Side-chain swaps in a minibinder against a Bacteroidota transcription elongation factor

Target, a transcription elongation factor from Bacteroidota: MACYFLHVLFNLTNMRTIINKLDYSRIQQCINEAKQFKSISVVEANSLMNELKLGKLVEPEEIPNNVVTMHSIVTIVFMDSNKRVEFQLVYPDKADVKNNKISIFSPIATALIGYQIGDEIEWCVPAGMTKIKIESIAYQPEAAGHFNL

Starting binder: GPKARRAKEKKVFAKIGKIFKKSGVLSPKDLKELLSITGAINKGADADDIFEQLSDALVDYNAREKKTASPKKMKRIKKMFAKLAKLMEAYLA

Predicted starting complex, target first:
């Protein structure tokens, strides 16, 4: 939690993320449903809500094409190891780790939502704080005109 | 050891509380709440719970102040957050 607190403080000093209003609404609804069915931990729920509250809200049509949104296919680089990972951010009912579909409730997806290509994100691991970089977005629904996903 | 870790935790929360008191941007109500959260370390609370509560409280505080505070006050609020971040970087090093 200490490392998470530092992550929050970095975001409070800068408005670094852009969240489209549709994603905000849908994620908030997913959190509320998951709390009702006790399928999300309190820590996961609060972390995700805090990320949403820290972002600049825009209409889906206003989101820049280089921003990580729901359903985006993203490549990240772990800066310590220079290893690359590609995955798609999805809602919890579409999660499929075998096919690289990572739930928005996961810590890595929560840390990425709303950031832009080239951003370096301080992310907490058991060994301490590390940096991840958003290298590319292979698919963003908004850039493709897919506003109804 | 456990005693050294606990002493380190108490020291960082005391420093966090000092930054809150010196910031000049917190209402008496907000200051009381934040100091109650940091002070829980002295009553046996788990440090991870305190960091979580501080995170939630500061996000909510910032959201309220974004709606009402002047640009000048927001700069002072961001200075308080930056001081906290610098303290936490040193704590985690």
């Amino acid at each position: 939690m200490a490392c998470y607190f530092l992550h929050v403080l970095f975001n409070l000093t800068n408005m670094r993320t852009i969240i489209n209003k549709l994603d905000y609404s849908r994620i908030q609804q997913c959190i509320n449903e998951a709390k009702q069915f006790k399928s999300i931990s309190v820590v996961e729920a609060n972390s995700l809500m805090n990320e949403l509250k820290l972002g600049k809200l825009v209409e889906p049509e206003e989101i820049p094409n280089n921003v990580v949104t729901m359903h985006s296919i993203v490549t990240i680089v772990f800066m310590d190891s220079n290893k690359r990972v590609e995955f798609q951010l999805v809602y919890p009912d579409k999660a499929d780790v075998k096919n690289n579909k990572i739930s928005i409730f996961s810590p890595i997806a929560t840390a990425l939502i709303g950031y832009q290509i080239g951003d370096e994100i301080e992310w907490c691991v058991p060994a301490g704080m590390t940096k991840i970089k958003i290298e590319s977005i292979a698919y963003q629904p908004e850039a493709a005109g897919h506003f109804n996903l | 050891g456990p005693k050294a870790r606990r002493a380190k935790e108490k020291k960082v929360f005391a420093k966090i509380g000092k930054i809150f008191k010196k910031s000049g941007v917190l209402s008496p109500k907000d200051l009381k709440e934040l100091l109650s959260i940091t002070g829980a370390i002295n009553k046996g609370a788990d440090a991870d719970d305190i960091f979580e509560q501080l995170s939630d409280a500061l996000v909510d505080y910032n959201a309220r102040e974004k709606k009402t505070a002047s640009p000048k006050k927001m700069k002072r609020i961001k200075k308080m957050f930056a001081k906290l971040a610098k303290l936490m970087e040193a704590y985690l090093a």

Every structure and outcome here comes from computation rather than experiment.

1. Problem: How do the binder swaps Ile16→Gln + Phe51→Tyr affect the favourability of binding? Solution: It is predicted to be about the same, so the starting binder remains the reference, the best design so far. Tyr51 keeps an aromatic ring against target Met1, Ala2 and Phe5, while Gln16, like isoleucine, only grazes target Phe5.

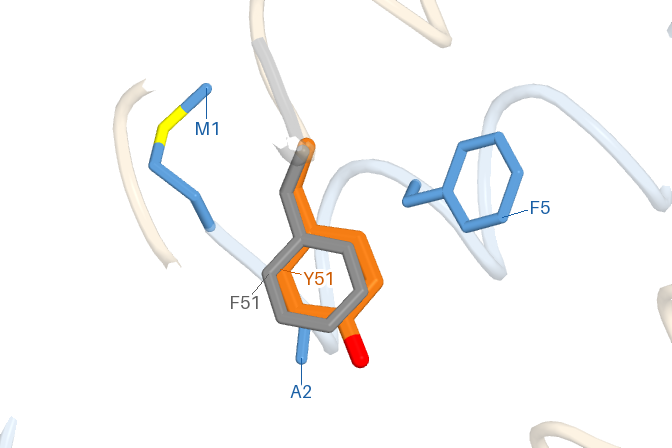
Phe51→Tyr beside target Met1, Ala2 and Phe5, with the old side chain gray, the new one orange and target residues blue. In every panel, a dashed line is a polar contact in that particular model; the description keeps to bonds found in a majority of the models.

2. Problem: Does Ile16→Phe + Lys78→Arg compromise recognition of the target? Solution: No, predicted recognition improves, and both swaps enter the reference. On binder helix 1, the larger Phe16 rests against target Phe5. On helix 4, where lysine only brushed target Leu12 and Thr13, Arg78 hydrogen-bonds to the backbone of target Leu12 and lies against Met15. Either swap, or both, could explain the gain.

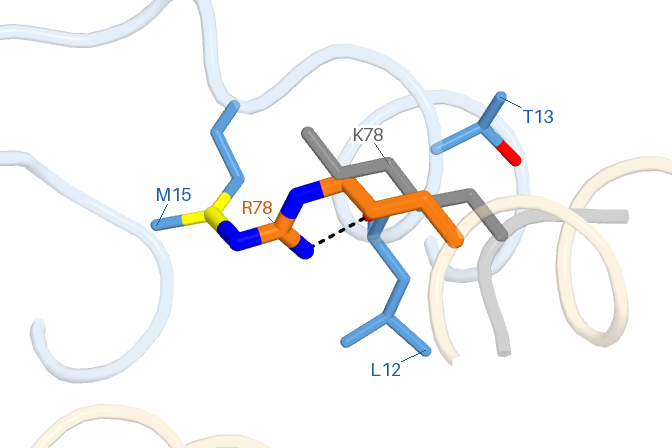
Lys78→Arg with target Leu12, Thr13 and Met15.

3. Problem: In what direction, if any, does Arg78→Trp + Phe81→Leu move binding? Solution: Downward, by prediction, so the reference stands. Trp78 keeps the backbone hydrogen bond to target Leu12 but gives up Met15, and Leu81 meets target Leu12 as phenylalanine did. Binder Met88 loses target Leu9, though other contacts form. Lost packing may be the cost, but neither swap can be singled out.

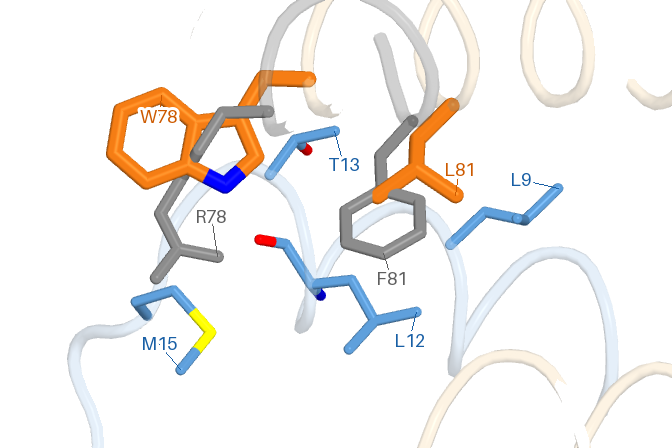
Arg78→Trp + Phe81→Leu with target Leu9, Leu12, Thr13 and Met15.

4. Problem: With Ala82→Pro, would the binder hold the target more firmly? Solution: Yes, a firmer hold is predicted, and Pro82 joins the reference. A backbone hydrogen bond to target Thr13 gives way to packing against that residue. Binder Arg78 gains a bond to the same threonine's backbone, and binder Ser55 and Ala85 reach target Val8 and Leu9, respectively. Proline often disrupts helices, but here it may seat helix 4 better.

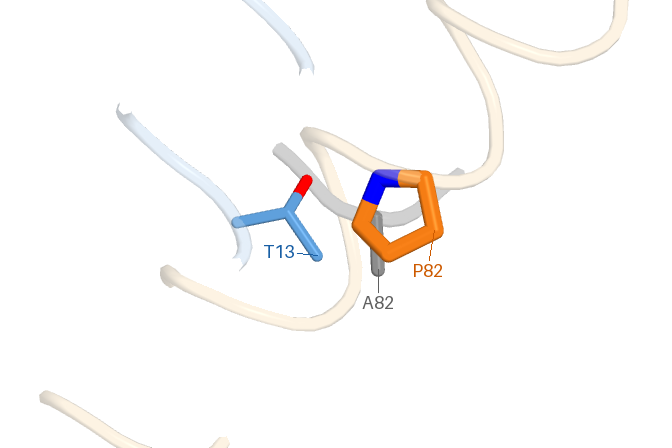
Ala82→Pro with target Thr13.

5. Problem: Would Phe51→Pro be a step backward? Solution: Yes, modelled binding worsens, and the swap is dropped. On binder helix 3, phenylalanine covers target Met1, Ala2 and Phe5, whereas proline reaches only Phe5. Several helix 4 contacts also disappear. The small ring probably leaves this nonpolar patch underfilled and may distort its own helix.

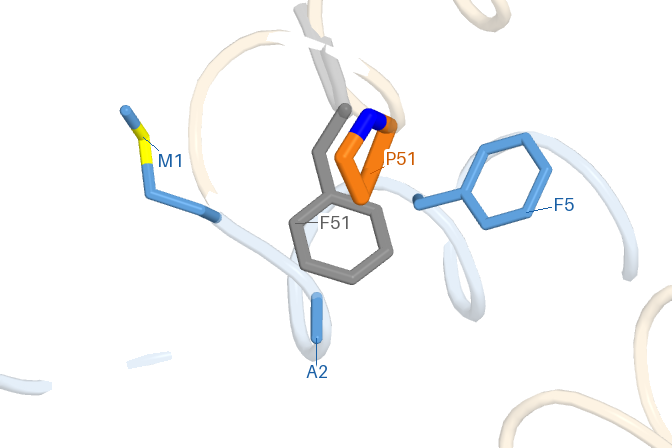
Phe51→Pro with target Met1, Ala2 and Phe5.

6. Problem: What does Val59→Lys + Asn62→Phe do to the favourability of binding? Solution: It falls sharply in the prediction, so the reference stays. Binder Val59 sits against target Asn50, Lys53 and Leu54, while Lys59 instead hydrogen-bonds to target Tyr4 and touches Val8. Phe62 retains target Leu12 and adds Met15, but the salt bridge from binder Asp60 to target Lys53 breaks. A positive charge near that lysine may shift the binder, although the bulkier Phe62 could also contribute.

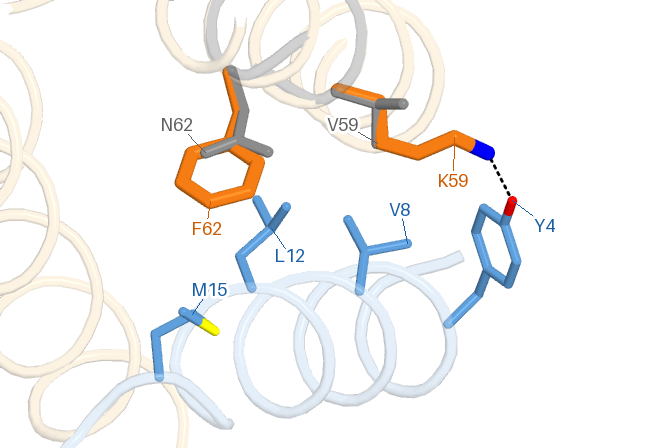
Val59→Lys + Asn62→Phe with target Tyr4, Val8, Leu12 and Met15, the old binder overlaid on the new pose.

7. Problem: Does Phe81→Tyr impair recognition? Solution: No, computed recognition is essentially unaffected, and the reference keeps Phe81. Tyrosine stays against target Leu12 and adds Thr13, while binder Ser55 loses target Val8. The site seems to accept the extra hydroxyl without profiting from it.

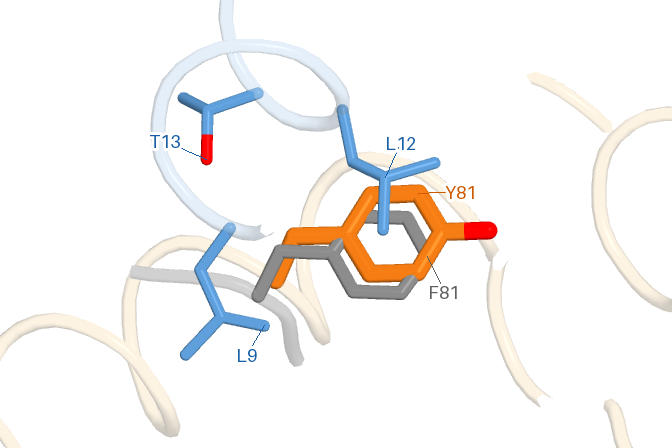
Phe81→Tyr with target Leu9, Leu12 and Thr13.

8. Problem: Which way, if any, does Glu52→Asp + Asp60→Pro move binding? Solution: Far downward, as modelled, and neither swap is kept. Binder Glu52 touches target Met1 and hydrogen-bonds to Asn46, whereas the shorter Asp52 bonds to the backbone of target Met1. Pro60 forfeits the salt bridge to target Lys53, which binder Val59 also stops touching. The missing charge pair and a proline within helix 3 are plausible causes, though neither swap is tested alone.

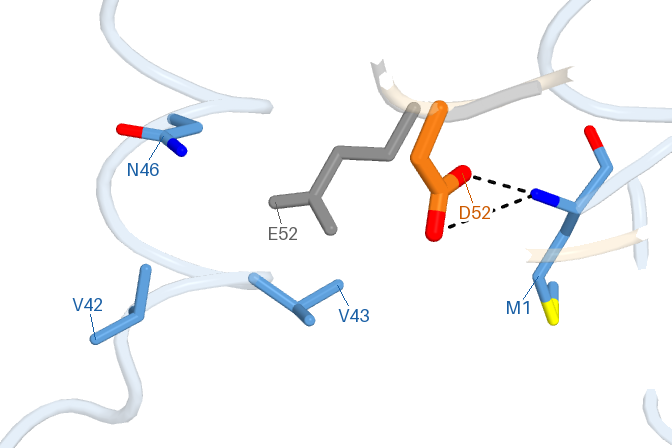
Glu52→Asp with target Met1, Val42, Val43 and Asn46.

9. Problem: Given Ala63→Val, would the binder grip more firmly? Solution: Yes, the computed grip is firmer, and Val63 enters the reference. Alanine makes no lasting contact, but valine reaches target Lys53, probably covering the hydrocarbon part of its side chain. Elsewhere, binder Arg78 picks up a backbone hydrogen bond to target Leu12, and binder Lys66 leaves target Met15.

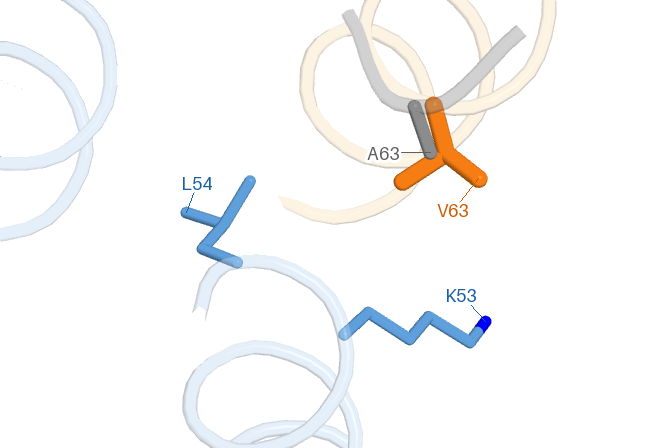
Ala63→Val with target Lys53 and Leu54.

10. Problem: Would Phe81→Met + Glu89→Asp set the binder back? Solution: Yes, predicted binding weakens, and the reference holds. Met81 keeps target Leu12 and adds Thr13. Glutamate at binder position 89 lies along target Leu6 and Phe10, but aspartate scarcely reaches Leu6. Binder Met88 and Leu92 also lose some packing. The shorter acid may loosen this end of helix 4, though losing the aromatic ring could matter too.

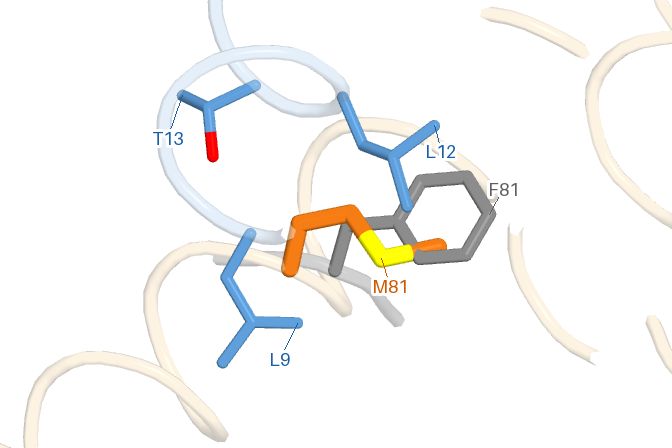
Phe81→Met with target Leu9, Leu12 and Thr13.

11. Problem: How does the favourability of binding respond to Met88→Tyr + Leu92→Val? Solution: It is predicted to drop steeply, so both swaps are discarded. Binder Leu92 nestles among target Ala2, Cys3, Leu6 and Met129, while the shorter valine has no stable contact. Tyr88 keeps methionine's packing with target Ala2, Phe5 and Leu6 and hydrogen-bonds to the backbone of Ala2 and Cys3, but loses Leu9. The new bonds apparently cannot replace the nonpolar contact that the pair removes.

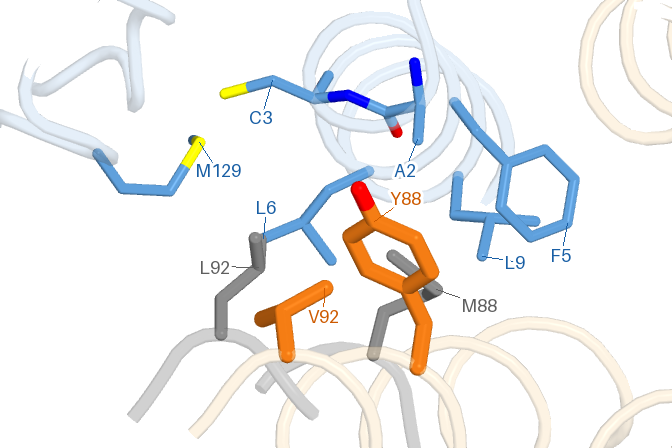
Met88→Tyr + Leu92→Val with target Ala2, Cys3, Phe5, Leu6, Leu9 and Met129.

12. Problem: Does Phe51→Ile compromise recognition? Solution: Yes, modelled recognition suffers, and Phe51 stays. Isoleucine touches the same target Met1, Ala2 and Phe5, so its own contacts do not explain the result. Binder Arg78, Met88 and Glu89 lose contacts while others form, suggesting that a branched side chain seats the binder differently from a flat ring.

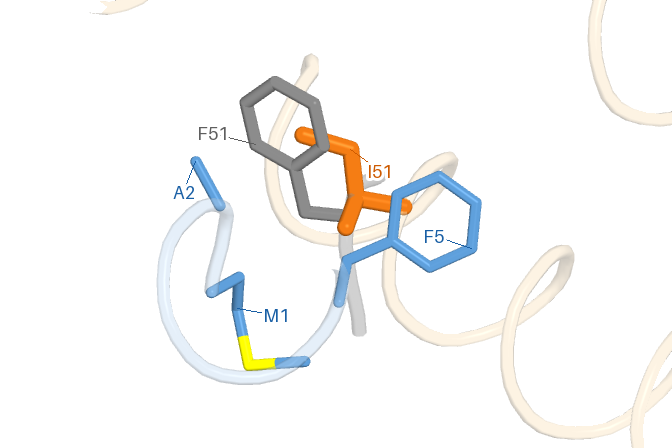
Phe51→Ile with target Met1, Ala2 and Phe5.

13. Problem: In what direction, if any, does Glu89→Gln shift binding? Solution: Predicted binding stays about level, and the reference is unchanged. Glutamine preserves the packing with target Leu6 and Phe10 and removes a negative charge near target Glu122. That repulsion therefore seems to cost little.

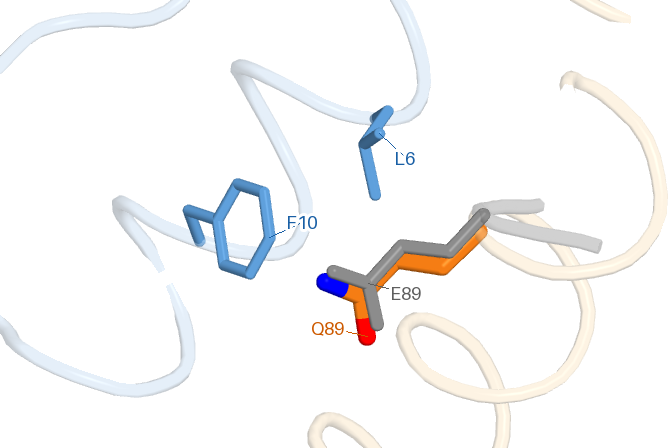
Glu89→Gln with target Leu6 and Phe10.

14. Problem: Would a design with Phe81→Ile + Ala85→Ser hold on more firmly? Solution: No, it is expected to hold less firmly and is set aside. Ile81 touches target Leu9 and Thr13 as well as Leu12, but Ser85 merely skims target Leu9, where alanine sat closely. Binder Arg78 loses its hydrogen bonds to the target backbone. Ring loss, a hydroxyl facing leucines, or both could be responsible.

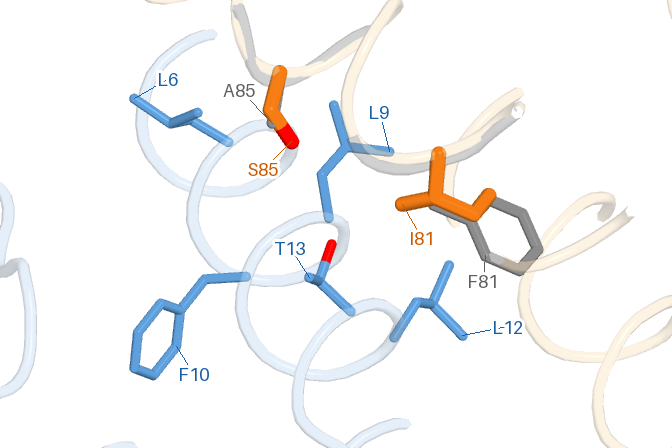
Phe81→Ile + Ala85→Ser with target Leu6, Leu9, Phe10, Leu12 and Thr13.

15. Problem: Would Lys11→Arg be a step backward? Solution: No, the prediction is more like standing still, and the reference keeps Lys11. Neither side chain makes lasting contact with the target from this spot on helix 1, and the charge is conserved.

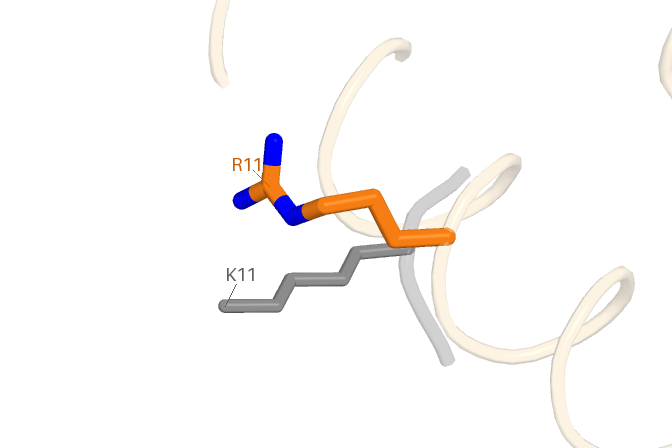
Lys11→Arg, with no target residue near enough to draw.

16. Problem: How does Glu89→Trp affect the favourability of binding? Solution: Computed favourability goes down, so Glu89 remains. Tryptophan keeps target Leu6 but trades Phe10 for Glu122 and Met129. Binder Met88 loses target Leu9, and binder Arg78 loses its bond to target Leu12. Since glutamine is tolerated here, bulk is a likelier cause than loss of charge.

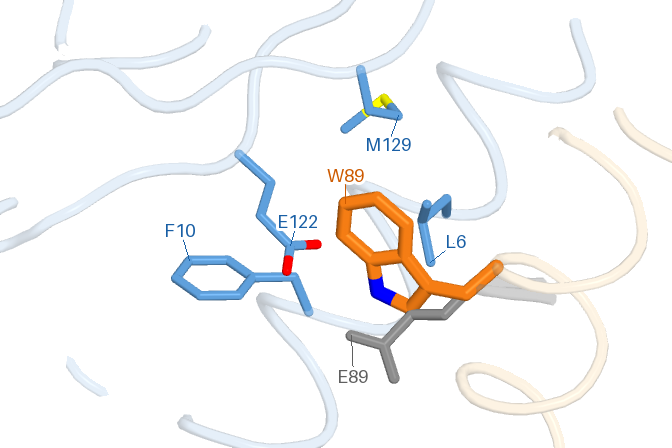
Glu89→Trp with target Leu6, Phe10, Glu122 and Met129.

The best design overall is design 9, which carries Ile16→Phe + Ala63→Val + Lys78→Arg + Ala82→Pro. It is predicted to bind far better than the starting binder, with a confidently modelled interface.

Final binder: GPKARRAKEKKVFAKFGKIFKKSGVLSPKDLKELLSITGAINKGADADDIFEQLSDALVDYNVREKKTASPKKMKRIRKMFPKLAKLMEAYLA

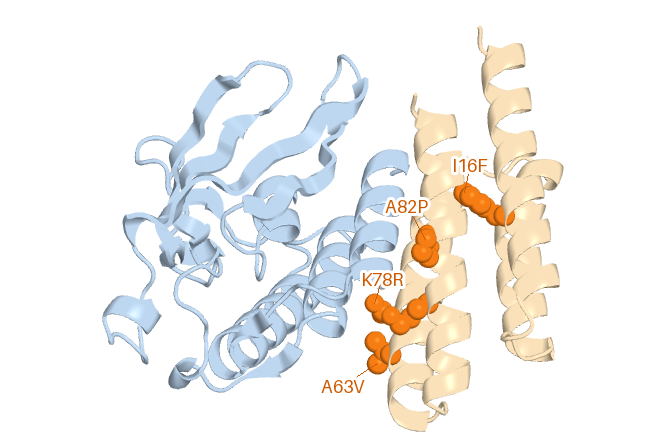
The final complex, with the target pale blue, the binder pale orange and side chains that differ from the start as orange spheres.

Against this target, the predictions favour nonpolar coverage of its N-terminal helix. Binder Phe16, Phe51, Leu54 and Leu58 gather around target Phe5, and position 51 does best with an aromatic ring. Binder Met88 and Leu92 cover target Ala2 and Leu6, while binder Leu84 and Ala85 meet target Leu9. Around target Leu12 and Thr13, the favoured binder residues are Arg78 for backbone hydrogen bonds, Pro82 for packing and probably an aromatic at 81. Position 89 suits glutamate or glutamine.

At a second patch, around target Lys53, the predictions favour a salt bridge from binder Asp60, flanked by valines at 59 and 63.

They disfavour proline or isoleucine at binder position 51 and tryptophan at 89. The largest predicted losses come from paired swaps whose members cannot be judged separately, and they warn against disturbing either the contacts with target Lys53 or the packing of binder Met88 and Leu92.